User: I'm trying to learn what makes a nanobody good at covering one face of a bacterial barstar domain-containing protein, from Burkholderiales.
Target: MLMETRKSVLDVSGATSPLYVRQAVARFLGLSLDRELTWEFLRESLVAGSEPSLPVKVTVIGLPRLAALYRDEGCELSAWLRGLEKRHPGISIQVSLHD
Starting nanobody: QVQLQESGGGLVQAGGSLRLSCAASERNLDDYVIGWFRQGPGKEREFAAAIHWLLDISYYADSVKGRFTISRDNDKNTVYLQMNSLKPDDTAVYYCAAINSRDARLFPSGSKIDYWGQGTQVTVSS

Folding the sequences together gives this model.
Amino acid sequence: MLMETRKSVLDVSGATSPLYVRQAVARFLGLSLDRELTWEFLRESLVAGSEPSLPVKVTVIGLPRLAALYRDEGCELSAWLRGLEKRHPGISIQVSLHD
Amino acid sequence: QVQLQESGGGLVQAGGSLRLSCAASERNLDDYVIGWFRQGPGKEREFAAAIHWLLDISYYADSVKGRFTISRDNDKNTVYLQMNSLKPDDTAVYYCAAINSRDARLFPSGSKIDYWGQGTQVTVSS
């Protein structure tokens, strides 16, 4: 079977608030923004999903700068990304040093 | 002020391994990206590897990916570069470098590095 790698970008380089980051993650997951977005909710969203049928490569942009400006939010996003890789072994995370 | 001191350089045969250490004087490194550049004979200094201290996220140049592993020890305020499957082309002076994580995007270019170590020689013989 021929394998194709899907690529996605999670861009938080424009973050002006902690809420911006949680909204970016929710949009990345295809979740509705019409509810309160907490890191607890976003972590729970990882457990409910189906396994991808193809490998996924996720590029994360802006995380080092985010952690410098919004320390707790940077740490939460980093932990969330580790959870994503653990829950979905077919997903590969690349955190960029670039904006 | 952060002072960086490298150790662990030396002479090794191709295919061998070495571990470099970079001890940092600063007690709170959470705001730093710390890593390694190298400069081979007649070559420009180039990025090798970096780690974001707080996030524990590692970055590698393509030329070393899969062979080198960067890590940190929180208790010793030290960054390690484990270098496996060494090649003669890895011969270089290796410099520890640190930059504020707000400027992390500049790390690979070497511009605006806040602190440099003095360097340690790694020589890989055939």
What does that face look like, and how does the nanobody sit on it?

Expert: It is mostly greasy, with charge around it. Helix residues L63, P64, A67, A68, L69 and C75 supply the hydrophobic part, with arginines R65, R71 and R82 among them. Beside them run V95 on a strand and then L97, H98 and D99. In the nanobody, CDR2 does much of the covering: L54 and L55 lie on the helices, while I57 and Y59 reach V95. D30 in CDR1 forms a salt bridge with the target's R71, and CDR3 spans P64 to D99. Numbers simply count along each chain, not by an antibody scheme. All of this, structures and outcomes alike, is computed by structure prediction; no experiment has checked it.

User: Take A104 in CDR3, which rests against the target's P64. Does the A104->E variant gain or lose affinity compared with the incumbent?

Expert: It is predicted to lose affinity, so the incumbent stays. E104 has no steady contact with the target. R102 picks up a side-chain H-bond to the backbone of A68, but R105 loses its backbone H-bond with L97, and P108 comes off L97. A likely reason is that a charged side chain is a poor replacement for a small nonpolar one beside a proline.

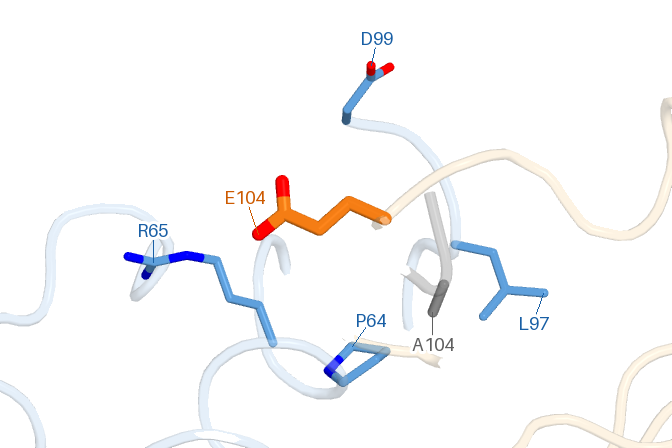
A104->E, with the old side chain in gray, the new one in orange and target residues P64, R65, L97 and D99 in blue. Dashes in these pictures mark polar contacts in a single prediction; a bond that most other predictions lack is treated as absent in the text.

User: Next, a double mutation: L55->R in CDR2 with A104->S in CDR3. Does it disrupt the association?

Expert: L55 sits on L63, A67 and C75, and its backbone H-bonds to R82; A104 touches P64. Yes, the association is predicted to be badly disrupted, and the incumbent stays. The model no longer places the nanobody with confidence, so there are no new contacts to read. Arginine brings positive charge to a greasy spot near the target's own arginines, which probably hurts, but the pair can't be separated.

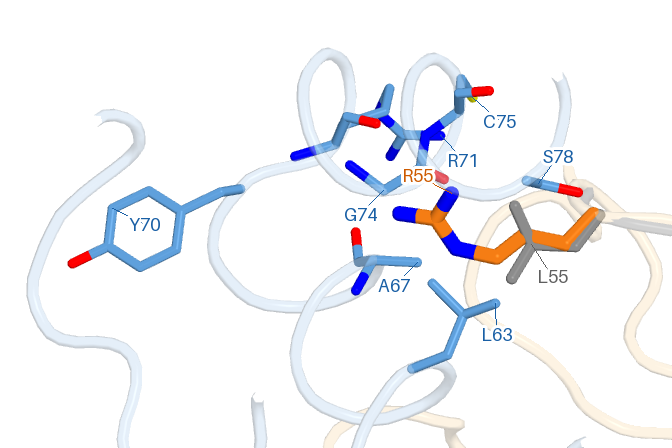
L55->R laid onto the earlier design's pose, near target residues L63, A67, R71 and C75.

User: What is D31->E in CDR1 likely to do to binding?

Expert: D31 has no steady contact with the target. The mutation likely does nothing: the prediction is about level, and the incumbent is kept. E31 makes no steady contact either, though P108 now also reaches H98. Both side chains are acidic, and neither seems to be part of the interface.

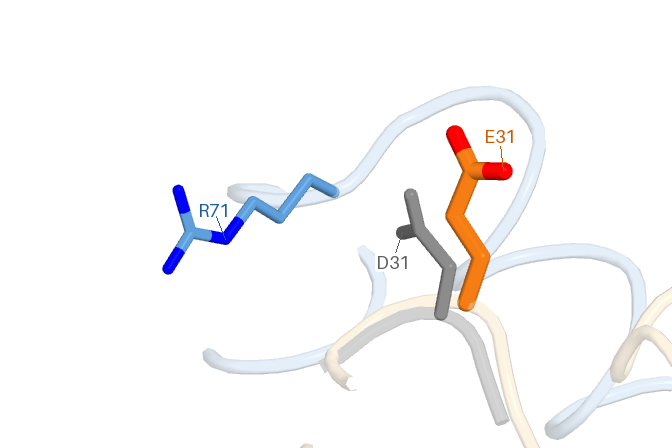
D31->E, drawn with target residue R71.

User: Back to CDR2, where H52 lies against P64. Does H52->D gain or lose affinity?

Expert: It loses a great deal, by prediction, and the incumbent stays. The nanobody has no reliable placement, so D52's contacts can't be described. One plausible reason is that aspartate swaps a ring that can lie on proline for a short, charged group.

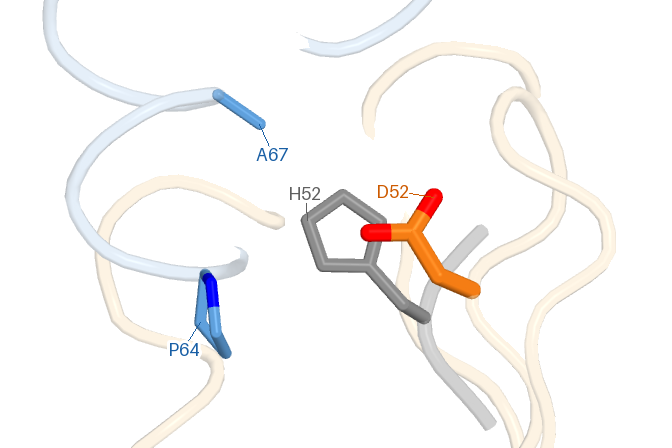
H52->D, drawn with target residues P64 and A67.

User: Now two CDR3 mutations together, R102->I and R105->N. Do they disrupt the association?

Expert: R102 makes only slight contact with A68 and L69. R105 does more: a salt bridge with D99, contact with H98 and D99, and a backbone H-bond with L97. No, the association is predicted to be promoted, and the pair becomes the incumbent. I102 now sits firmly on A68 and L69, N105 keeps contact with D99, and P108 reaches H98. Isoleucine suits a greasy patch, which may outweigh the lost salt bridge, but the two mutations weren't tested apart.

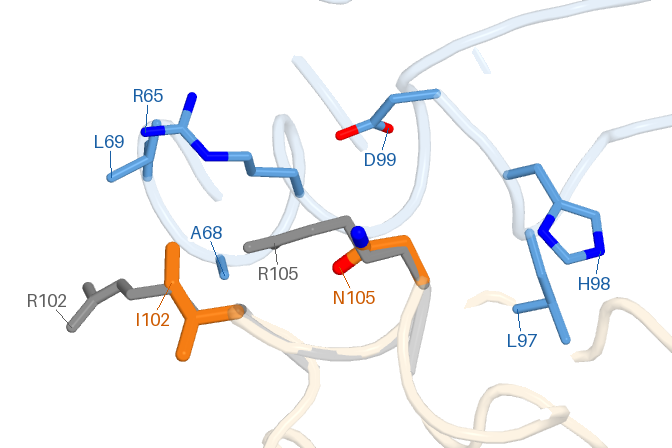
R102->I and R105->N, drawn with target residues A68, L69, L97, H98 and D99.

User: With I102 and N105 in place, what are H52->W and A104->I together likely to do?

Expert: Both old residues rest on P64. The pair likely diminishes binding, and by a large margin, so the incumbent stays. No dependable pose comes out. Both new side chains are bulkier, so crowding around P64 is a reasonable guess, though blame can't be assigned to either one.

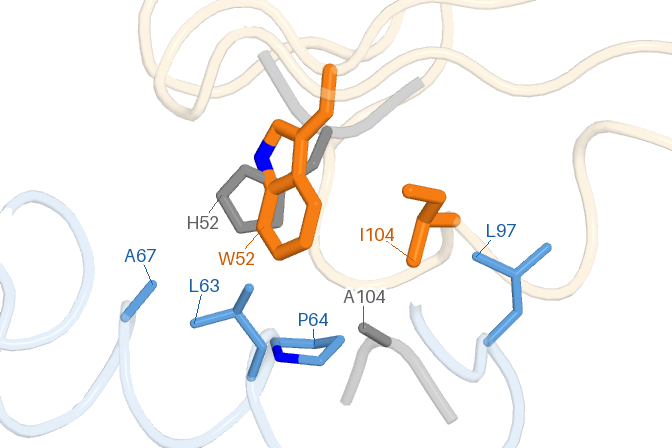
H52->W and A104->I, drawn with target residues L63, P64, A67 and L97.

User: Y59 in CDR2 touches V95 and L97, and A104 touches P64. Does Y59->I with A104->L gain or lose affinity?

Expert: It is predicted to lose affinity heavily, and the incumbent stays. Again the model can't settle on a placement. Isoleucine is greasy but lacks tyrosine's broad ring, which may matter here; A104->L could equally be at fault.

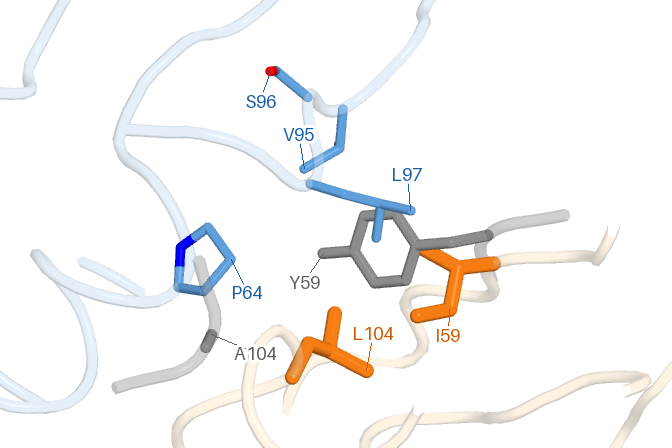
Y59->I and A104->L, drawn with target residues P64, V95, S96 and L97.

User: And Y59->E with S101->D: does that pair disrupt the association?

Expert: Y59 covers V95 and L97, while S101 in CDR3 only grazes P64, R65 and A68. Yes, the predicted disruption is large, and the incumbent is unchanged. No trustworthy pose remains. Putting a charge where an aromatic ring met V95 and L97 is a likely problem, but S101->D came along too.

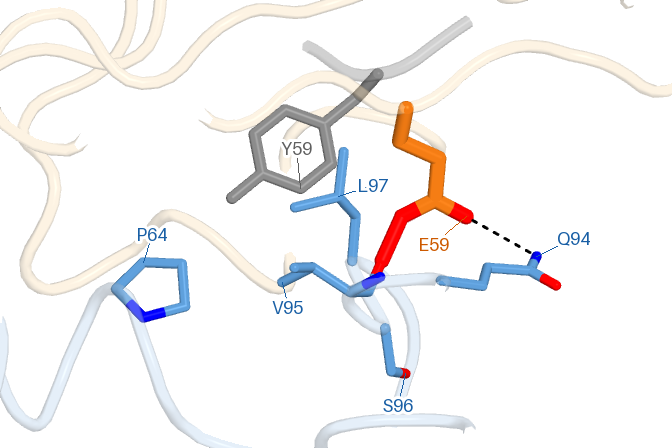
Y59->E, drawn with target residues P64, V95, S96 and L97.

User: Try S101 again, alone this time, as S101->N. What is that likely to do?

Expert: The old serine has only those slight contacts. The mutation likely enhances binding, and N101 joins the incumbent. It now sits against A68, and I102 extends to R65, although A104 lets go of P64. Asparagine is longer than serine and stays uncharged, which may be why it makes better contact.

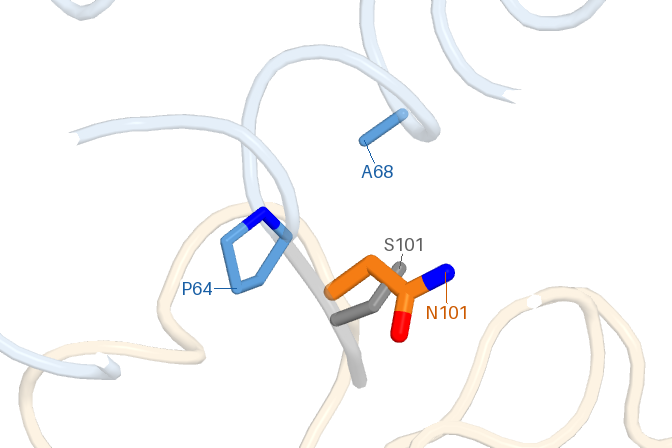
S101->N, drawn with target residues P64 and A68.

User: Now I102->L with N105->R. Does this variant gain or lose affinity against the new incumbent?

Expert: In the incumbent, I102 rests on R65, A68 and L69, while N105 touches H98 and D99 and shares a backbone H-bond with L97. The variant is predicted to lose affinity, so it is dropped. R105 forms a salt bridge with D99 and keeps the backbone H-bond, but L102 no longer meets R65, and N101 comes off A68. The added salt bridge apparently doesn't make up for the rest.

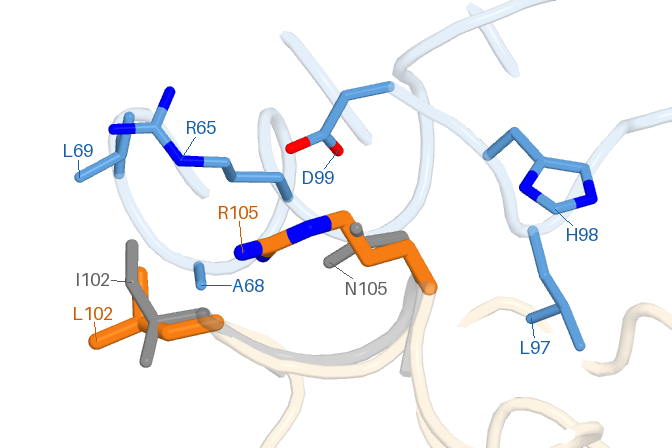
I102->L and N105->R, drawn with target residues R65, A68, L69, H98 and D99.

User: What about I102->T by itself? Does it disrupt the association?

Expert: I102 has the same three partners: R65, A68 and L69. Yes, the model expects weaker association, and the incumbent stays. T102 only skims R65 and A68 and misses L69. Threonine is smaller in greasy surface and more polar, a sensible explanation for the loss.

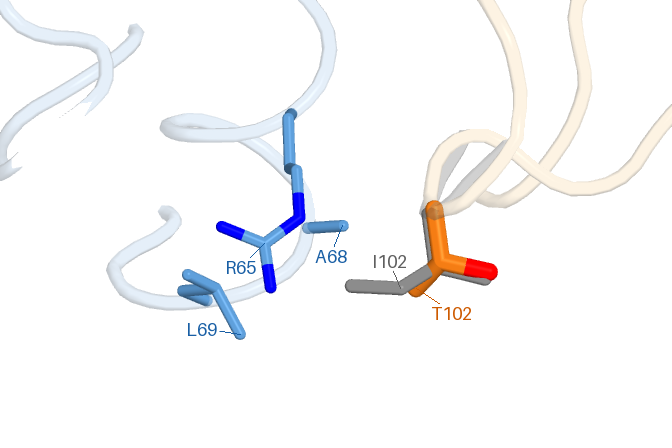
I102->T, drawn with target residues R65, A68 and L69.

User: Back to position 59, where the incumbent's Y59 now rests on L97. What is Y59->W likely to do?

Expert: Likely enhance binding, and by a large predicted margin; W59 enters the incumbent. It covers P64, V95 and L97, and its side chain H-bonds to the backbone of V95. Tryptophan's larger aromatic surface fits that gain, with the H-bond as a probable bonus.

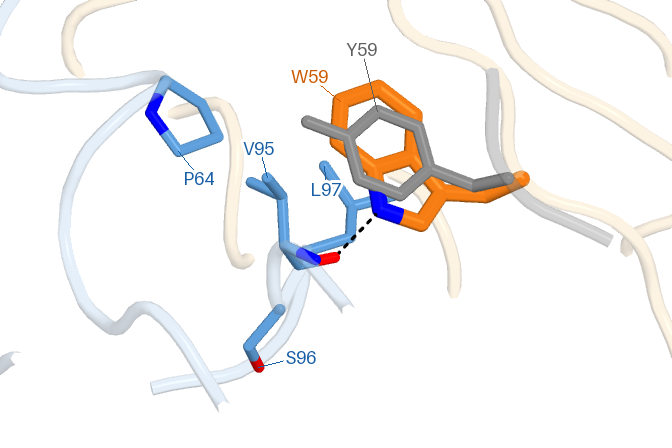
Y59->W, drawn with target residues P64, V95, S96 and L97.

User: Next, L55->I with N101->L. Gain or loss?

Expert: L55 rests on L63, A67 and C75, with its backbone H-bonded to R82; N101 sits on A68. The prediction is a large loss of affinity, and the incumbent holds. I55 keeps L63 and A67 and adds S78, but loses C75 and the R82 H-bond. D56 loses its own backbone H-bond to R82. L101 gains P64 and a backbone H-bond to R65, and V33 meets L97, yet I102 leaves R65 and N105 leaves H98. Isoleucine's different branching may fit this spot poorly, but the pair hides each mutation's share.

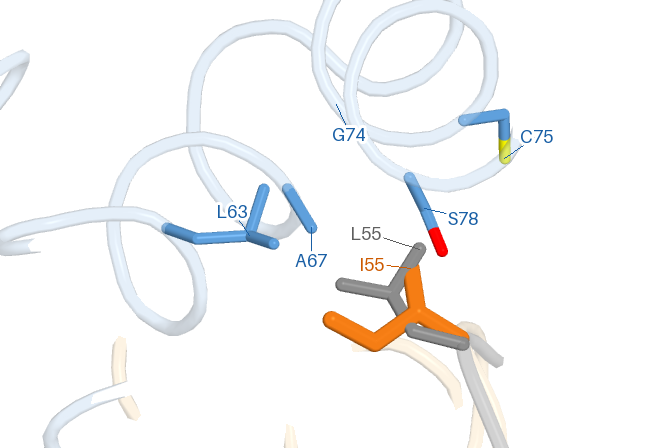
L55->I, drawn with target residues L63, A67, C75 and S78.

User: L54, its neighbor, lies on R71 and C75. Does L54->Q disrupt the association?

Expert: Yes, it is predicted to be weaker, so L54 stays. Q54 still touches both residues, while W59 loses V95. Contacts alone explain little here; glutamine's polarity beside C75 is one possible cost.

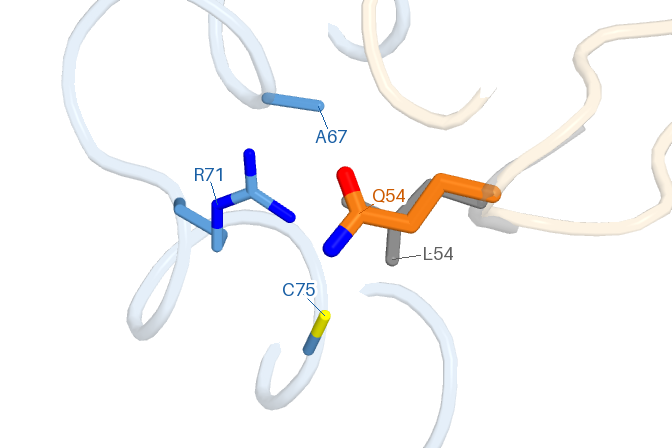
L54->Q, drawn with target residues A67, R71 and C75.

User: P108 in CDR3 rests on L97 and H98. What is P108->V likely to do?

Expert: Likely nothing: the prediction is about even, and the incumbent keeps P108. V108 touches the same two residues, and F107 adds contact with L97. One nonpolar side chain seems to serve about as well as the other.

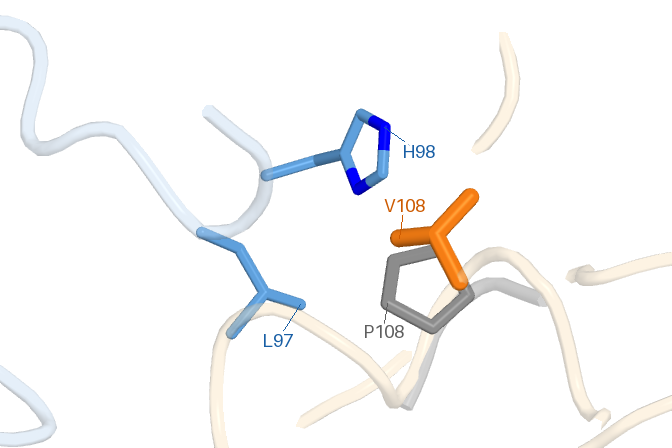
P108->V, drawn with target residues L97 and H98.

User: And P108->L, with the same starting contacts? Does it gain or lose affinity?

Expert: Neither; affinity is predicted to be conserved, and P108 remains. L108 also rests on L97 and H98, and F107 again reaches L97. The extra size appears to buy nothing.

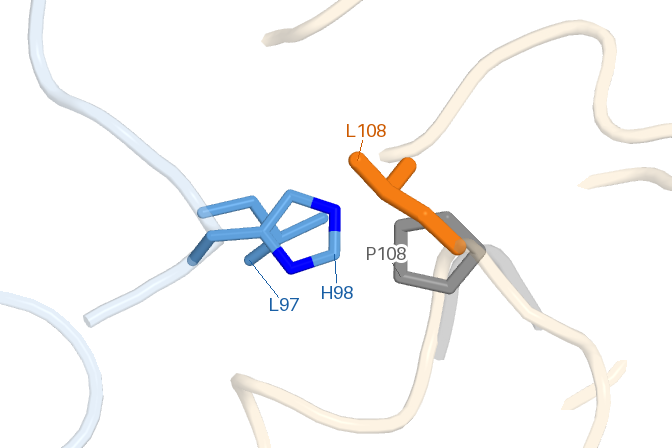
P108->L, drawn with target residues L97 and H98.

User: So which design stands at the end?

Expert: The incumbent from Y59->W, which also carries R102->I, R105->N and S101->N. It is predicted to bind far better than the starting nanobody, with a confidently modelled interface.
Final design: QVQLQESGGGLVQAGGSLRLSCAASERNLDDYVIGWFRQGPGKEREFAAAIHWLLDISWYADSVKGRFTISRDNDKNTVYLQMNSLKPDDTAVYYCAAINNIDANLFPSGSKIDYWGQGTQVTVSS

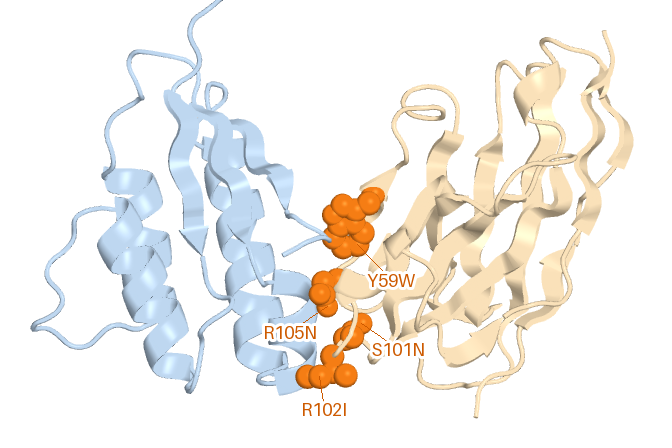
The whole final complex, with the target in pale blue, the nanobody in pale orange and the side chains that differ from the start as orange spheres.

User: What, then, does this target want from a binder?

Expert: The predictions favor these choices. At 59, use a large aromatic: tryptophan beats tyrosine on its own, while isoleucine and glutamate failed in pairs. At 102, use isoleucine against R65, A68 and L69; threonine alone is worse, and leucine did worse alongside N105->R. Keep L54 over glutamine. Keep L55 too, though both of its replacements came with a partner. H52 suits P64: aspartate is strongly disfavored, and tryptophan failed in company. At 101, asparagine improves on serine.

At 105, asparagine is in the better design of both pairs, so a salt bridge to D99 looks dispensable, but it was never isolated. Position 108 accepts proline, valine or leucine, and 31 accepts either acid. D30's salt bridge with R71 persists in the final model, though D30 itself was never varied. Avoid glutamate at 104, and be wary of larger side chains there, since the isoleucine and leucine trials were both paired. Above all, avoid putting charge where the nanobody meets the greasy surface.